Q: A tryptophan sits in a loop at this site on the target, the dual-specificity RNA pseudouridine synthase RluA. How does the starting nanobody meet it?

The target sequence is: MNNPSPPKFVYRPPMEPYLEVLHVDQDILVVNKPSGLLSVPGKAAEHADCVEQRAQEQFPDARIVHRLDLDTSGVFVLAMNREAHRHLGLQFERRKTSKTYVARVSGVPVTEKGRVTLPLRCDWPNRPKQMVCFEHGKAAHTDWQVMEHDLKTAKLRLIPITGRSHQLRVHLLAIGHPILGDRFYAQGDALTASDRLLLHAQTLTLHHPSNGERVTFTVPCPF

The starting nanobody is: QVQLVESGGGLVQAGGSLRLSCAASGSIDSIYPMGWYRQAPGKQRDFLAVIDNDGDTEYADSVKGRFTISRDNAKNTAYLQMNSLKVEDTAVYYCAAILRWNPDELYWGQGTQVTVSS

The two are predicted to dock like this:
């Protein structure tokens, strides 16, 4: 068997609250994305429900400038006009934003903090999974720090310096600490410990499109 | 929406060459990598090659050295140059693309038949 079929995906995004708005002005809309809701429409018709569509029902001009994984929750910004879309889009592309995430992982790291610089690429035979690959991977960098732990798990603060697909999930797997509830990368007790991926986008700092001032939006971690 | 249309398939003798093309249309500003897969009768769809917007490529071991992927961003077209073809390369060849904002889904063309005869 060269390529196992991926598990069947049943898309049932949360419906309540439908759209949790944290901030709105003439240039930006900030929402709390729930776990299980796509950022943008998927290919299938039943995958049309997503953050962008929900936002556009109340704010017709809202447009995507970045994404979070399907199962990742947390702070999510949309542009409210064309100039803001260009301005924010450049910030994400040029890594001018600052982000923090929180995850609960299997096991307890032996150090209080660390850095993962393992290069990543898509595992094309097993997509959508991503993988560490020194030969063909693109540079990736995650800083992490233990916030708290119990005997079997730890809560980590994560600072992604780069934004590769599934980066935090694959980097934490690679250091032996898969995120709890991760349907792609966790197994056994780590997978069954939660019915969602325990990964949350807690803060996002950006330059406001209208005046360039740095602003920070925070959604407290729900786990 | 994105549409992918493959062309260039056909019948070729073992040892010969074919060049496949995949033209993308629709919301193509969002296309990030493009790639090729193939599916022989009764088998799973196998990864062959991928190329991103920067021109970085990856190949399955089974075709490395014989197949070359390239793209023309101005034409929104990816190409698969297949040399030293073997009977085992007989399959339906599919173009695939990933959209920038939805990297977990792979968009497919309809496929083009390649038949390699001995």
């Amino acid at each position: 068997m060269n390529n196992p079929s991926p598990p069947k995906f049943v898309y049932r995004p949360p419906m309540e609250p439908y759209l949790e708005v944290l901030h709105v002005d003439q240039d930006i809309l900030v929402v709390n994305k729930p776990s299980g809701l796509l950022s943008v429409p998927g290919k299938a018709a039943e995958h049309a429900d997503c953050v962008e569509q929900r936002a556009q029902e109340q704010f017709p001009d809202a447009r995507i400038v970045h994404r979070l994984d399907l199962d990742t929750s947390g702070v999510f910004v949309l542009a409210m006009n064309r100039e803001a879309h260009r301005h924010l889009g450049l910030q994400f592309e040029r890594r001018k934003t600052s982000k923090t995430y929180v995850a609960r992982v299997s096991g307890v790291p032996v150090t209080e903090k660390g850095r993962v610089t393992l290069p990543l690429r898509c595992d094309w035979p097993n997509r959508p999974k991503q993988m560490v690959c020194f030969e063909h991977g693109k540079a990736a960098h995650t800083d992490w720090q233990v916030m708290e732990h119990d005997l079997k798990t730890a809560k980590l603060r994560l600072i992604p310096i780069t934004g590769r697909s599934h980066q935090l999930r694959v980097h934490l797997l690679a250091i032996g600490h898969p995120i709890l509830g991760d349907r792609f990368y966790a197994q056994g007790d780590a997978l069954t410990a939660s019915d969602r991926l325990l990964l949350h986008a807690q803060t996002l700092t950006l330059h406001h499109p209208s005046n360039g001032e740095r602003v920070t939006f925070t959604v407290p971690c729900p786990f | 929406q994105v549409q992918l249309v493959e062309s260039g398939g056909g019948l070729v003798q073992a040892g010969g060459s074919l060049r496949l093309s995949c033209a993308a249309s629709g919301s193509i500003d969002s296309i990030y990598p493009m790639g090729w897969y193939r599916q022989a009768p009764g088998k799973q769809r196998d990864f062959l090659a991928v190329i991103d917007n920067d021109g970085d490529t990856e190949y399955a071991d089974s075709v490395k050295g014989r197949f070359t992927i390239s793209r023309d961003n101005a034409k929104n077209t990816a190409y698969l140059q297949m040399n030293s073809l073997k009977v085992e390369d007989t399959a339906v060849y599919y173009c695939a693309a990933i959209l920038r904002w939805n990297p977990d889904e792979l968009y497919w063309g309809q496929g083009t038949q390649v038949t390699v005869s001995s």

A: All structures and binding changes here are computed predictions, not measurements. Numbering is sequential along each chain, with no antibody scheme. That tryptophan, target Trp124, is surrounded by binder Pro33, Phe47, Val50 and Ile98. Acidic CDR2 residues pair with target Arg121 and Lys138, while CDR3 lies against the target loops bearing Val40 to Lys43, Ile64 to Arg67, and Arg127. Each round mutates the running best, initially this nanobody.

Q: What does p.Glu105Tyr do in CDR3?

A: Predicted binding is weaker, so the glutamate stays. It rests against target Gly42 and Lys43, hydrogen bonding to the Lys43 backbone and to His47. The tyrosine variant cannot be placed reliably, so its contacts are unknown.

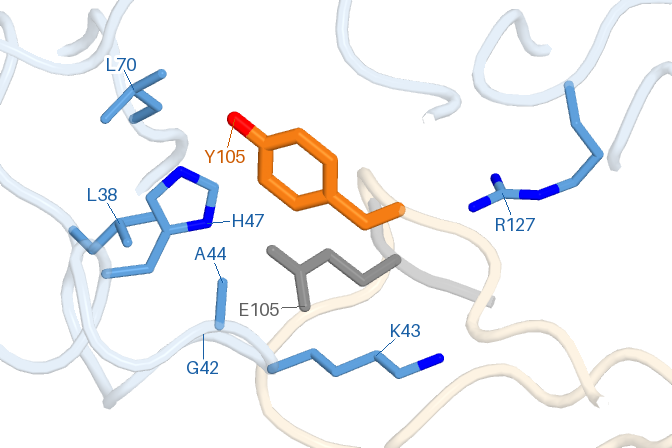
The site of p.Glu105Tyr, with the old side chain gray, the new one orange, and target residues including Gly42, Lys43 and His47 blue. Here and below, any dashes link polar atoms that lie close in one sampled model; the description keeps to bonds found in a majority of the models.

Q: And p.Tyr107Thr, further along that loop?

A: It scores about level with the running best and is not kept. Tyrosine lies against target Lys43, which threonine only grazes. Binder Asp104 gains a salt bridge to target Arg67, which may offset the loss.

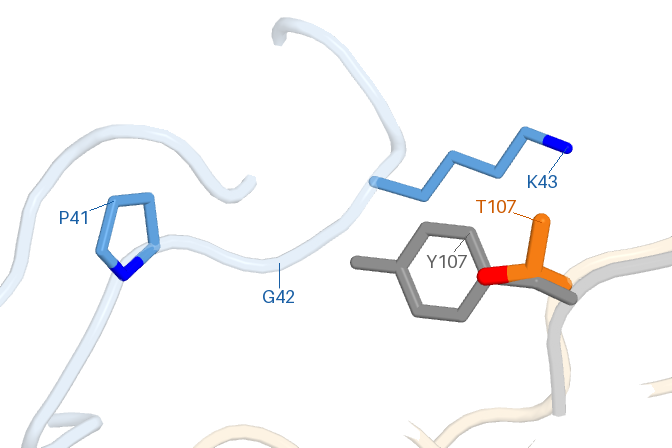
The mutation p.Tyr107Thr beside target Pro41, Gly42 and Lys43.

Q: How does p.Ile98Thr fare, near the start of CDR3?

A: Predicted binding is essentially unchanged, and isoleucine remains. The smaller, more polar threonine gives up the contact with target Trp124 and just brushes Arg127, suggesting that this part of the packing contributes little.

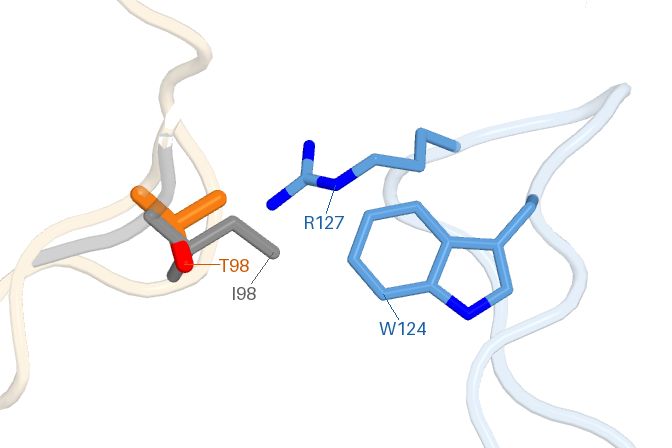
The mutation p.Ile98Thr with target Trp124 and Arg127.

Q: What about p.Glu58Tyr in CDR2?

A: Predicted binding is stronger, making this the running best. Glutamate forms a salt bridge with target Arg121 and lies against it and His136. Tyrosine gives up the charge pair but contacts both Arg121 and Trp124, while binder Phe47 loses touch with target Pro125. A ring spanning the flat arginine and tryptophan side chains appears to be worth more than the salt bridge.

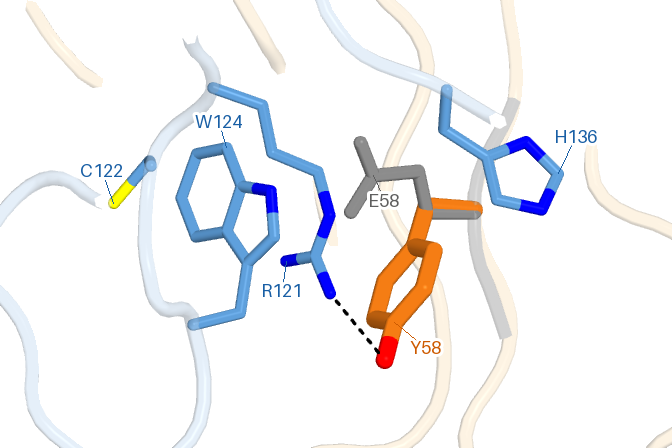
The mutation p.Glu58Tyr among target Arg121, Trp124 and His136.

Q: Back in CDR3, what comes of p.Trp101Leu?

A: It is comparable by the score and is not adopted. Tryptophan covers target Val40, Ile64, Val65, His66 and Arg67; leucine reaches only Ile64 and His66. Binder Asp104 also comes near the like charge of target Asp69. These contacts do not explain why the score holds.

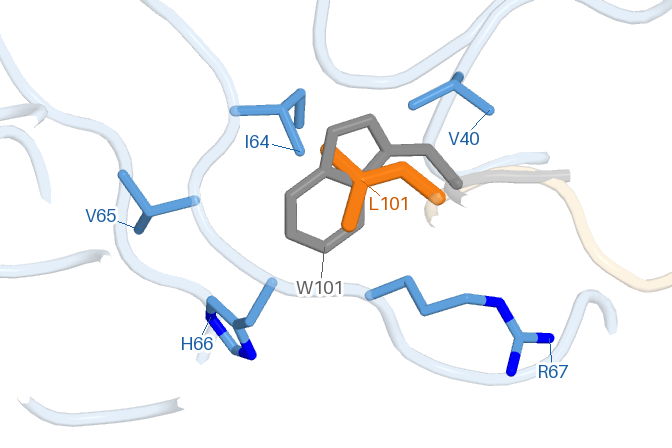
The mutation p.Trp101Leu facing target Val40 and Ile64 through Arg67.

Q: What happens with p.Arg100Lys + p.Trp101Phe?

A: The pair scores above the running best and replaces it. Binder Arg100 hardly reaches target Arg67, whereas lysine makes a salt bridge with target Glu93. Phenylalanine loses the tryptophan's contact with Arg67 but still covers the largely nonpolar patch of target Val40, Ile64, Val65 and His66. Either mutation, or both, could supply the gain.

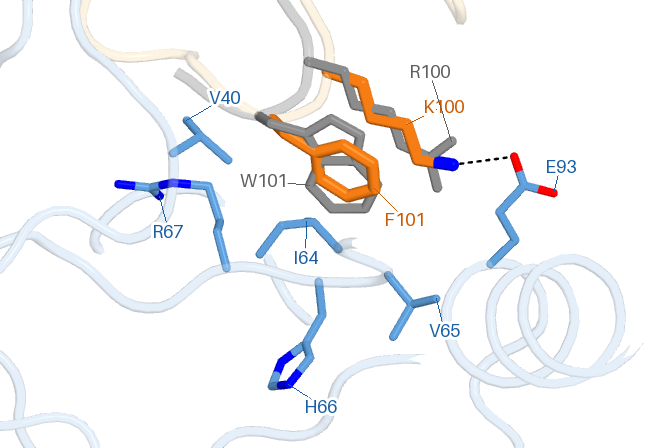
The mutations p.Arg100Lys + p.Trp101Phe with target Val40, Ile64 through Arg67, and Glu93.

Q: And p.Tyr58Gln + p.Pro103Tyr?

A: That variant is inferior by the score and is dropped. In the current model, binder Tyr58 hydrogen bonds to target Arg121 and nestles against Arg121, Trp124 and His136. Glutamine preserves all but the Trp124 contact. In CDR3, Tyr103 retains proline's contact with target Arg67, adds Ser165 and His166, and hydrogen bonds to Asp69, but the backbone hydrogen bond to Arg127 disappears. Either loss could outweigh the additions.

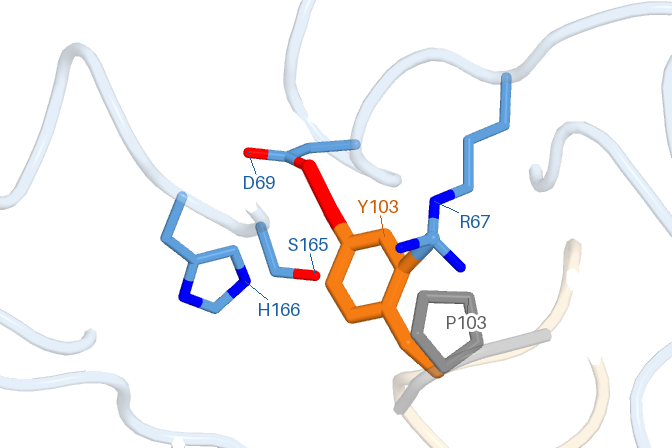
The mutation p.Pro103Tyr near target Arg67, Asp69, Ser165 and His166.

Q: How does the round with p.Tyr32Asp + p.Asp104Asn + p.Glu105Asp go?

A: It is superior by the score, and all three mutations carry forward. Position 32, in CDR1, has no lasting target contact either way. In CDR3, Asn104 keeps the backbone hydrogen bond to target Arg127 but leaves Pro128. The shorter Asp105 leaves target Gly42 while keeping its packing and hydrogen bond with Lys43. Binder Phe101 also gains contact with target Arg67. These small shifts single out no cause.

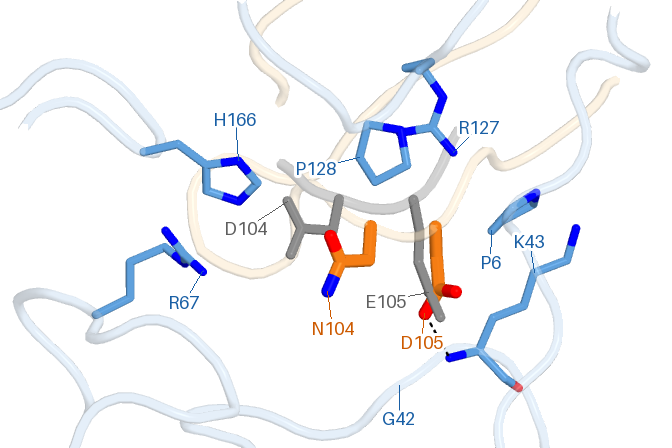
The mutations p.Asp104Asn + p.Glu105Asp with target Gly42, Lys43, Arg67, Arg127 and Pro128.

Q: What of p.Ser30Arg + p.Asp32Leu + p.Pro33Ala + p.Ile98Thr?

A: This set scores below the running best, which stands. In CDR1, Arg30 skims target Glu52, where serine has no stable contact, and position 32 still has no partner. Ala33 and Thr98 touch target Trp124 as their predecessors do, and binder Asp105 picks up target Gly42. Nothing there clearly accounts for the decline.

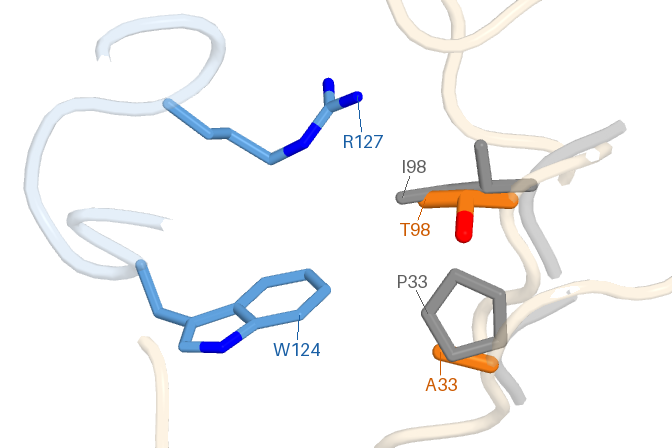
The mutations p.Pro33Ala + p.Ile98Thr beside target Trp124 and Arg127.

Q: What does p.Tyr58Asn do on its own?

A: Predicted binding is weaker, so tyrosine is retained. Asparagine loses the hydrogen bond to target Arg121 and the contact with Trp124, and scarcely meets Arg121 or His136. Binder Asp105 gains target Gly42, but asparagine is probably too short to fill the ring's place.

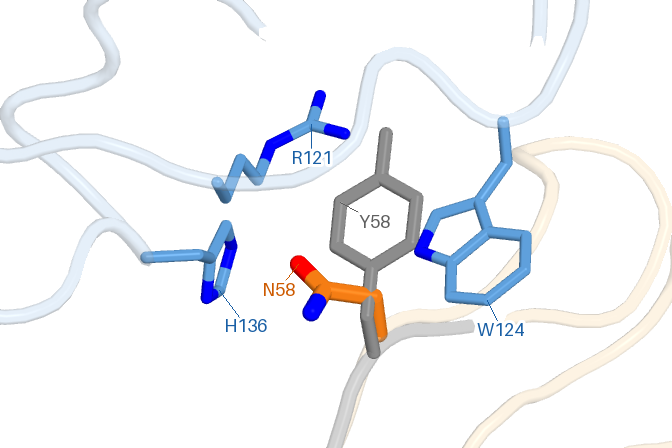
The mutation p.Tyr58Asn with target Arg121, Trp124 and His136.

Q: And p.Asp56Gln + p.Tyr58Trp + p.Asp105Gly + p.Tyr107Arg?

A: It scores far below the running best and is discarded. No dependable pose emerges, so only the old contacts are known: binder Asp56 pairs with target Lys138, Tyr58 spans target Arg121, Trp124 and His136, and Asp105 and Tyr107 hold target Lys43. Removing acids and adding an arginine near lysines could be unfavorable, but the mutations cannot be judged separately.

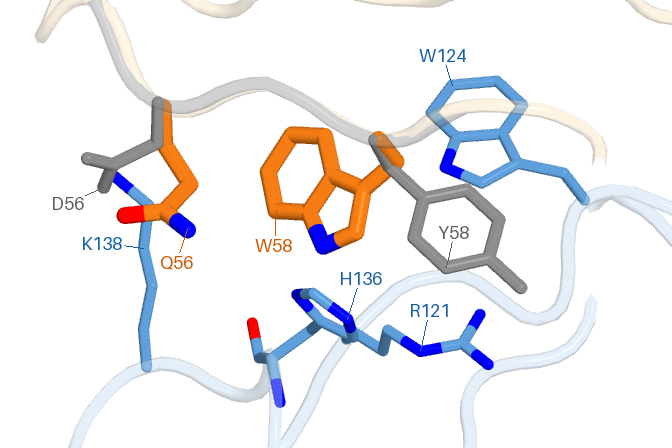
The mutations p.Asp56Gln + p.Tyr58Trp, laid onto the earlier design's pose, with target Arg121, Trp124, His136 and Lys138.

Q: How about p.Leu106Phe in CDR3?

A: Predicted binding is much weaker, and leucine stays. Both residues lie against target Arg127 and hydrogen bond through their backbone to Lys43. Phenylalanine adds target Pro4, and binder Ile98 gains target Arg127, but binder Phe101 loses target Ile64 and Val65. The bulkier ring may shift CDR3, lifting it partly off that nonpolar patch.

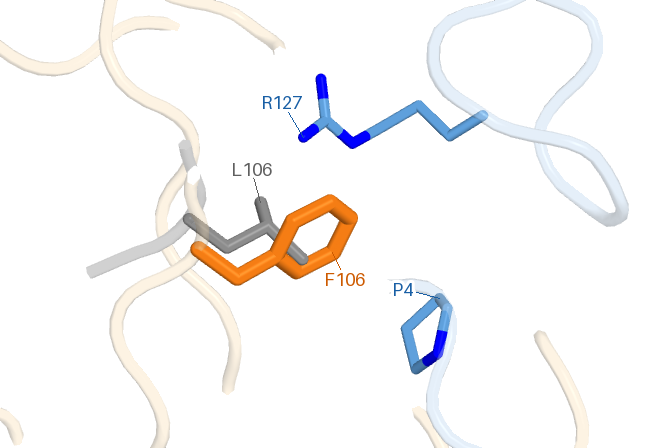
The mutation p.Leu106Phe with target Pro4 and Arg127.

Q: What follows from p.Ile98Ser?

A: The score is about even, so the running best is unchanged. Serine leaves target Trp124 and only skirts Arg127, while binder Asn104 and Asp105 gain target Pro128 and Gly42, respectively. Again, a large nonpolar side chain seems dispensable here.

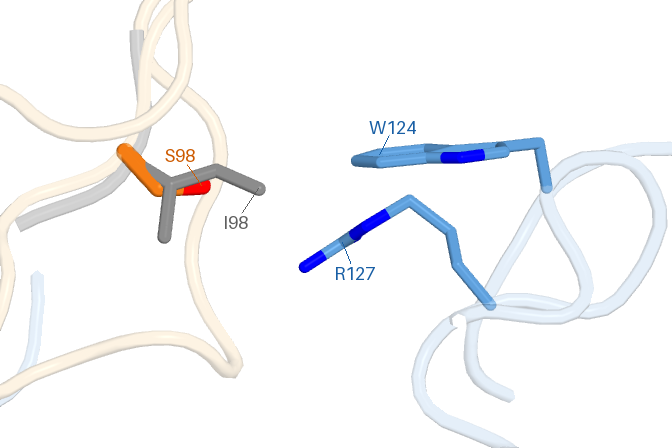
The mutation p.Ile98Ser near target Trp124 and Arg127.

Q: And p.Tyr58Glu + p.Ile98Thr + p.Asn104Asp?

A: The combination is far inferior by the score and is set aside. Glu58 restores the salt bridge to target Arg121, but neither it nor Thr98 retains contact with target Trp124; the threonine merely grazes Arg127. Asp104 keeps its backbone bond to target Arg127 and adds Pro128, and binder Asp105 gains target Gly42. Losing the tyrosine ring is a plausible cause given earlier rounds, though the other mutations may contribute.

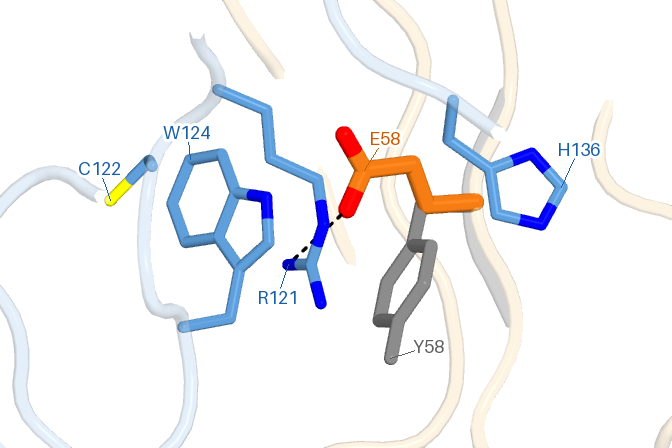
The mutation p.Tyr58Glu among target Arg121, Cys122, Trp124 and His136.

Q: What does p.Ser30Asp + p.Ile31Leu + p.Pro33Ala + p.Ile98Thr give?

A: Predicted binding is stronger, and this becomes the running best. Positions 30 and 31 make no persistent target contact before or after, while 33 and 98 stay against target Trp124, so the contacts leave the gain unexplained. Ala33 and Thr98 also appear in the lower-scoring set with Arg30 and Leu32, which points to positions 30 to 32 as the difference. A more acidic CDR1 might suit this basic site at a distance.

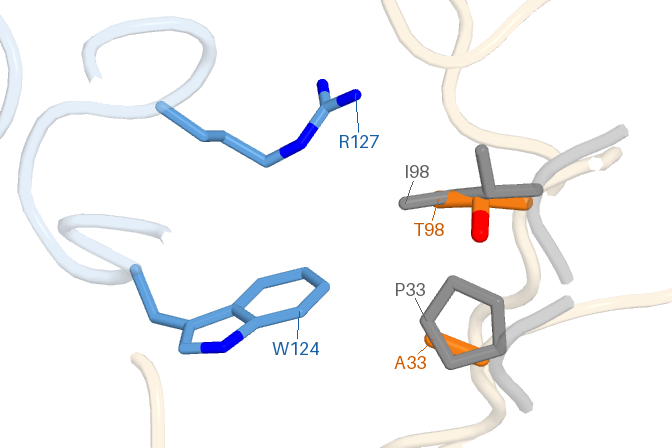
The mutations p.Pro33Ala + p.Ile98Thr with target Trp124 and Arg127.

Q: How does p.Tyr58Asp compare?

A: It scores below the running best and is not taken up. Aspartate forms a salt bridge with target Arg121 but forfeits tyrosine's packing against Arg121, Trp124 and His136. As with glutamate, a matching charge apparently cannot replace that surface.

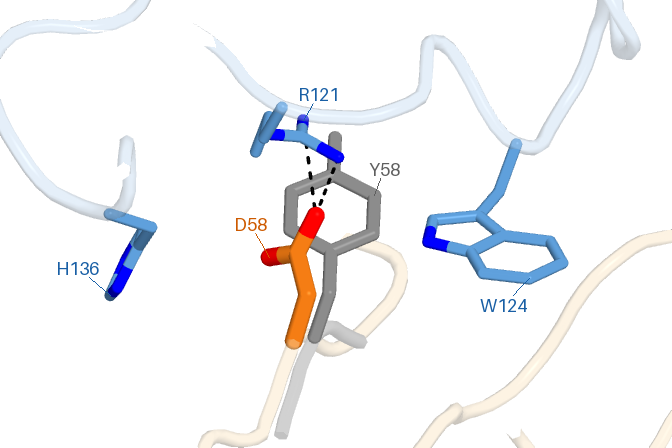
The mutation p.Tyr58Asp beside target Arg121, Trp124 and His136.

Q: Which design is best overall?

A: The one carrying p.Ser30Asp + p.Ile31Leu + p.Tyr32Asp + p.Pro33Ala + p.Glu58Tyr + p.Ile98Thr + p.Arg100Lys + p.Trp101Phe + p.Asp104Asn + p.Glu105Asp. Its predicted binding is far stronger than the starting nanobody's, with moderate confidence in the modelled interface.

Its sequence is: QVQLVESGGGLVQAGGSLRLSCAASGSIDDLDAMGWYRQAPGKQRDFLAVIDNDGDTYYADSVKGRFTISRDNAKNTAYLQMNSLKVEDTAVYYCAATLKFNPNDLYWGQGTQVTVSS

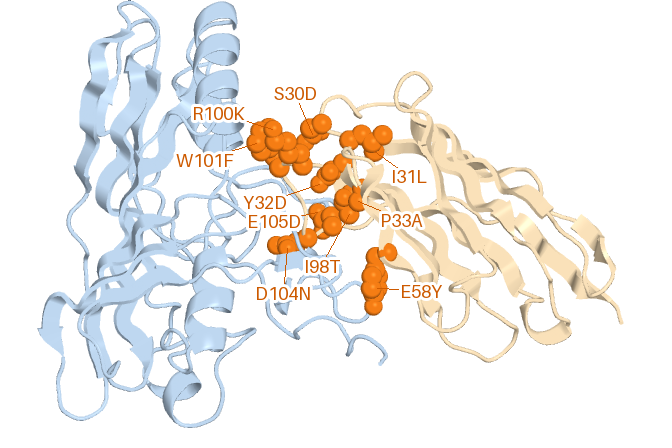
The whole final complex, with the target pale blue, the binder pale orange, and side chains that differ from the start as orange spheres.

Q: So what does this target want from a binder?

A: The predictions most clearly favor tyrosine at binder position 58, spanning target Arg121, Trp124 and His136. Binder Ala33, Phe47, Val50 and Thr98 complete the surroundings of that tryptophan, and position 98 tolerates small polar side chains. Binder aspartates 52, 54 and 56 pair with target Lys138, though none is tested alone.

In CDR3, the favored design puts a hydrophobic residue at 101 against target Ile64 and its neighbors, a small acid at 105 beside target Lys43, and leucine at 106 against target Arg127. Hydrogen bonds involving the backbone fasten the loop to target Pro41, Lys43 and Arg127. Binder Lys100, Phe101, Asn104, Asp105 and the acidic CDR1 are supported only as parts of combinations.

The predictions disfavor acids or amides in place of the ring at 58, tyrosine at 105 and phenylalanine at 106. They also suggest caution about stripping acids from a binder that faces so many lysines and arginines.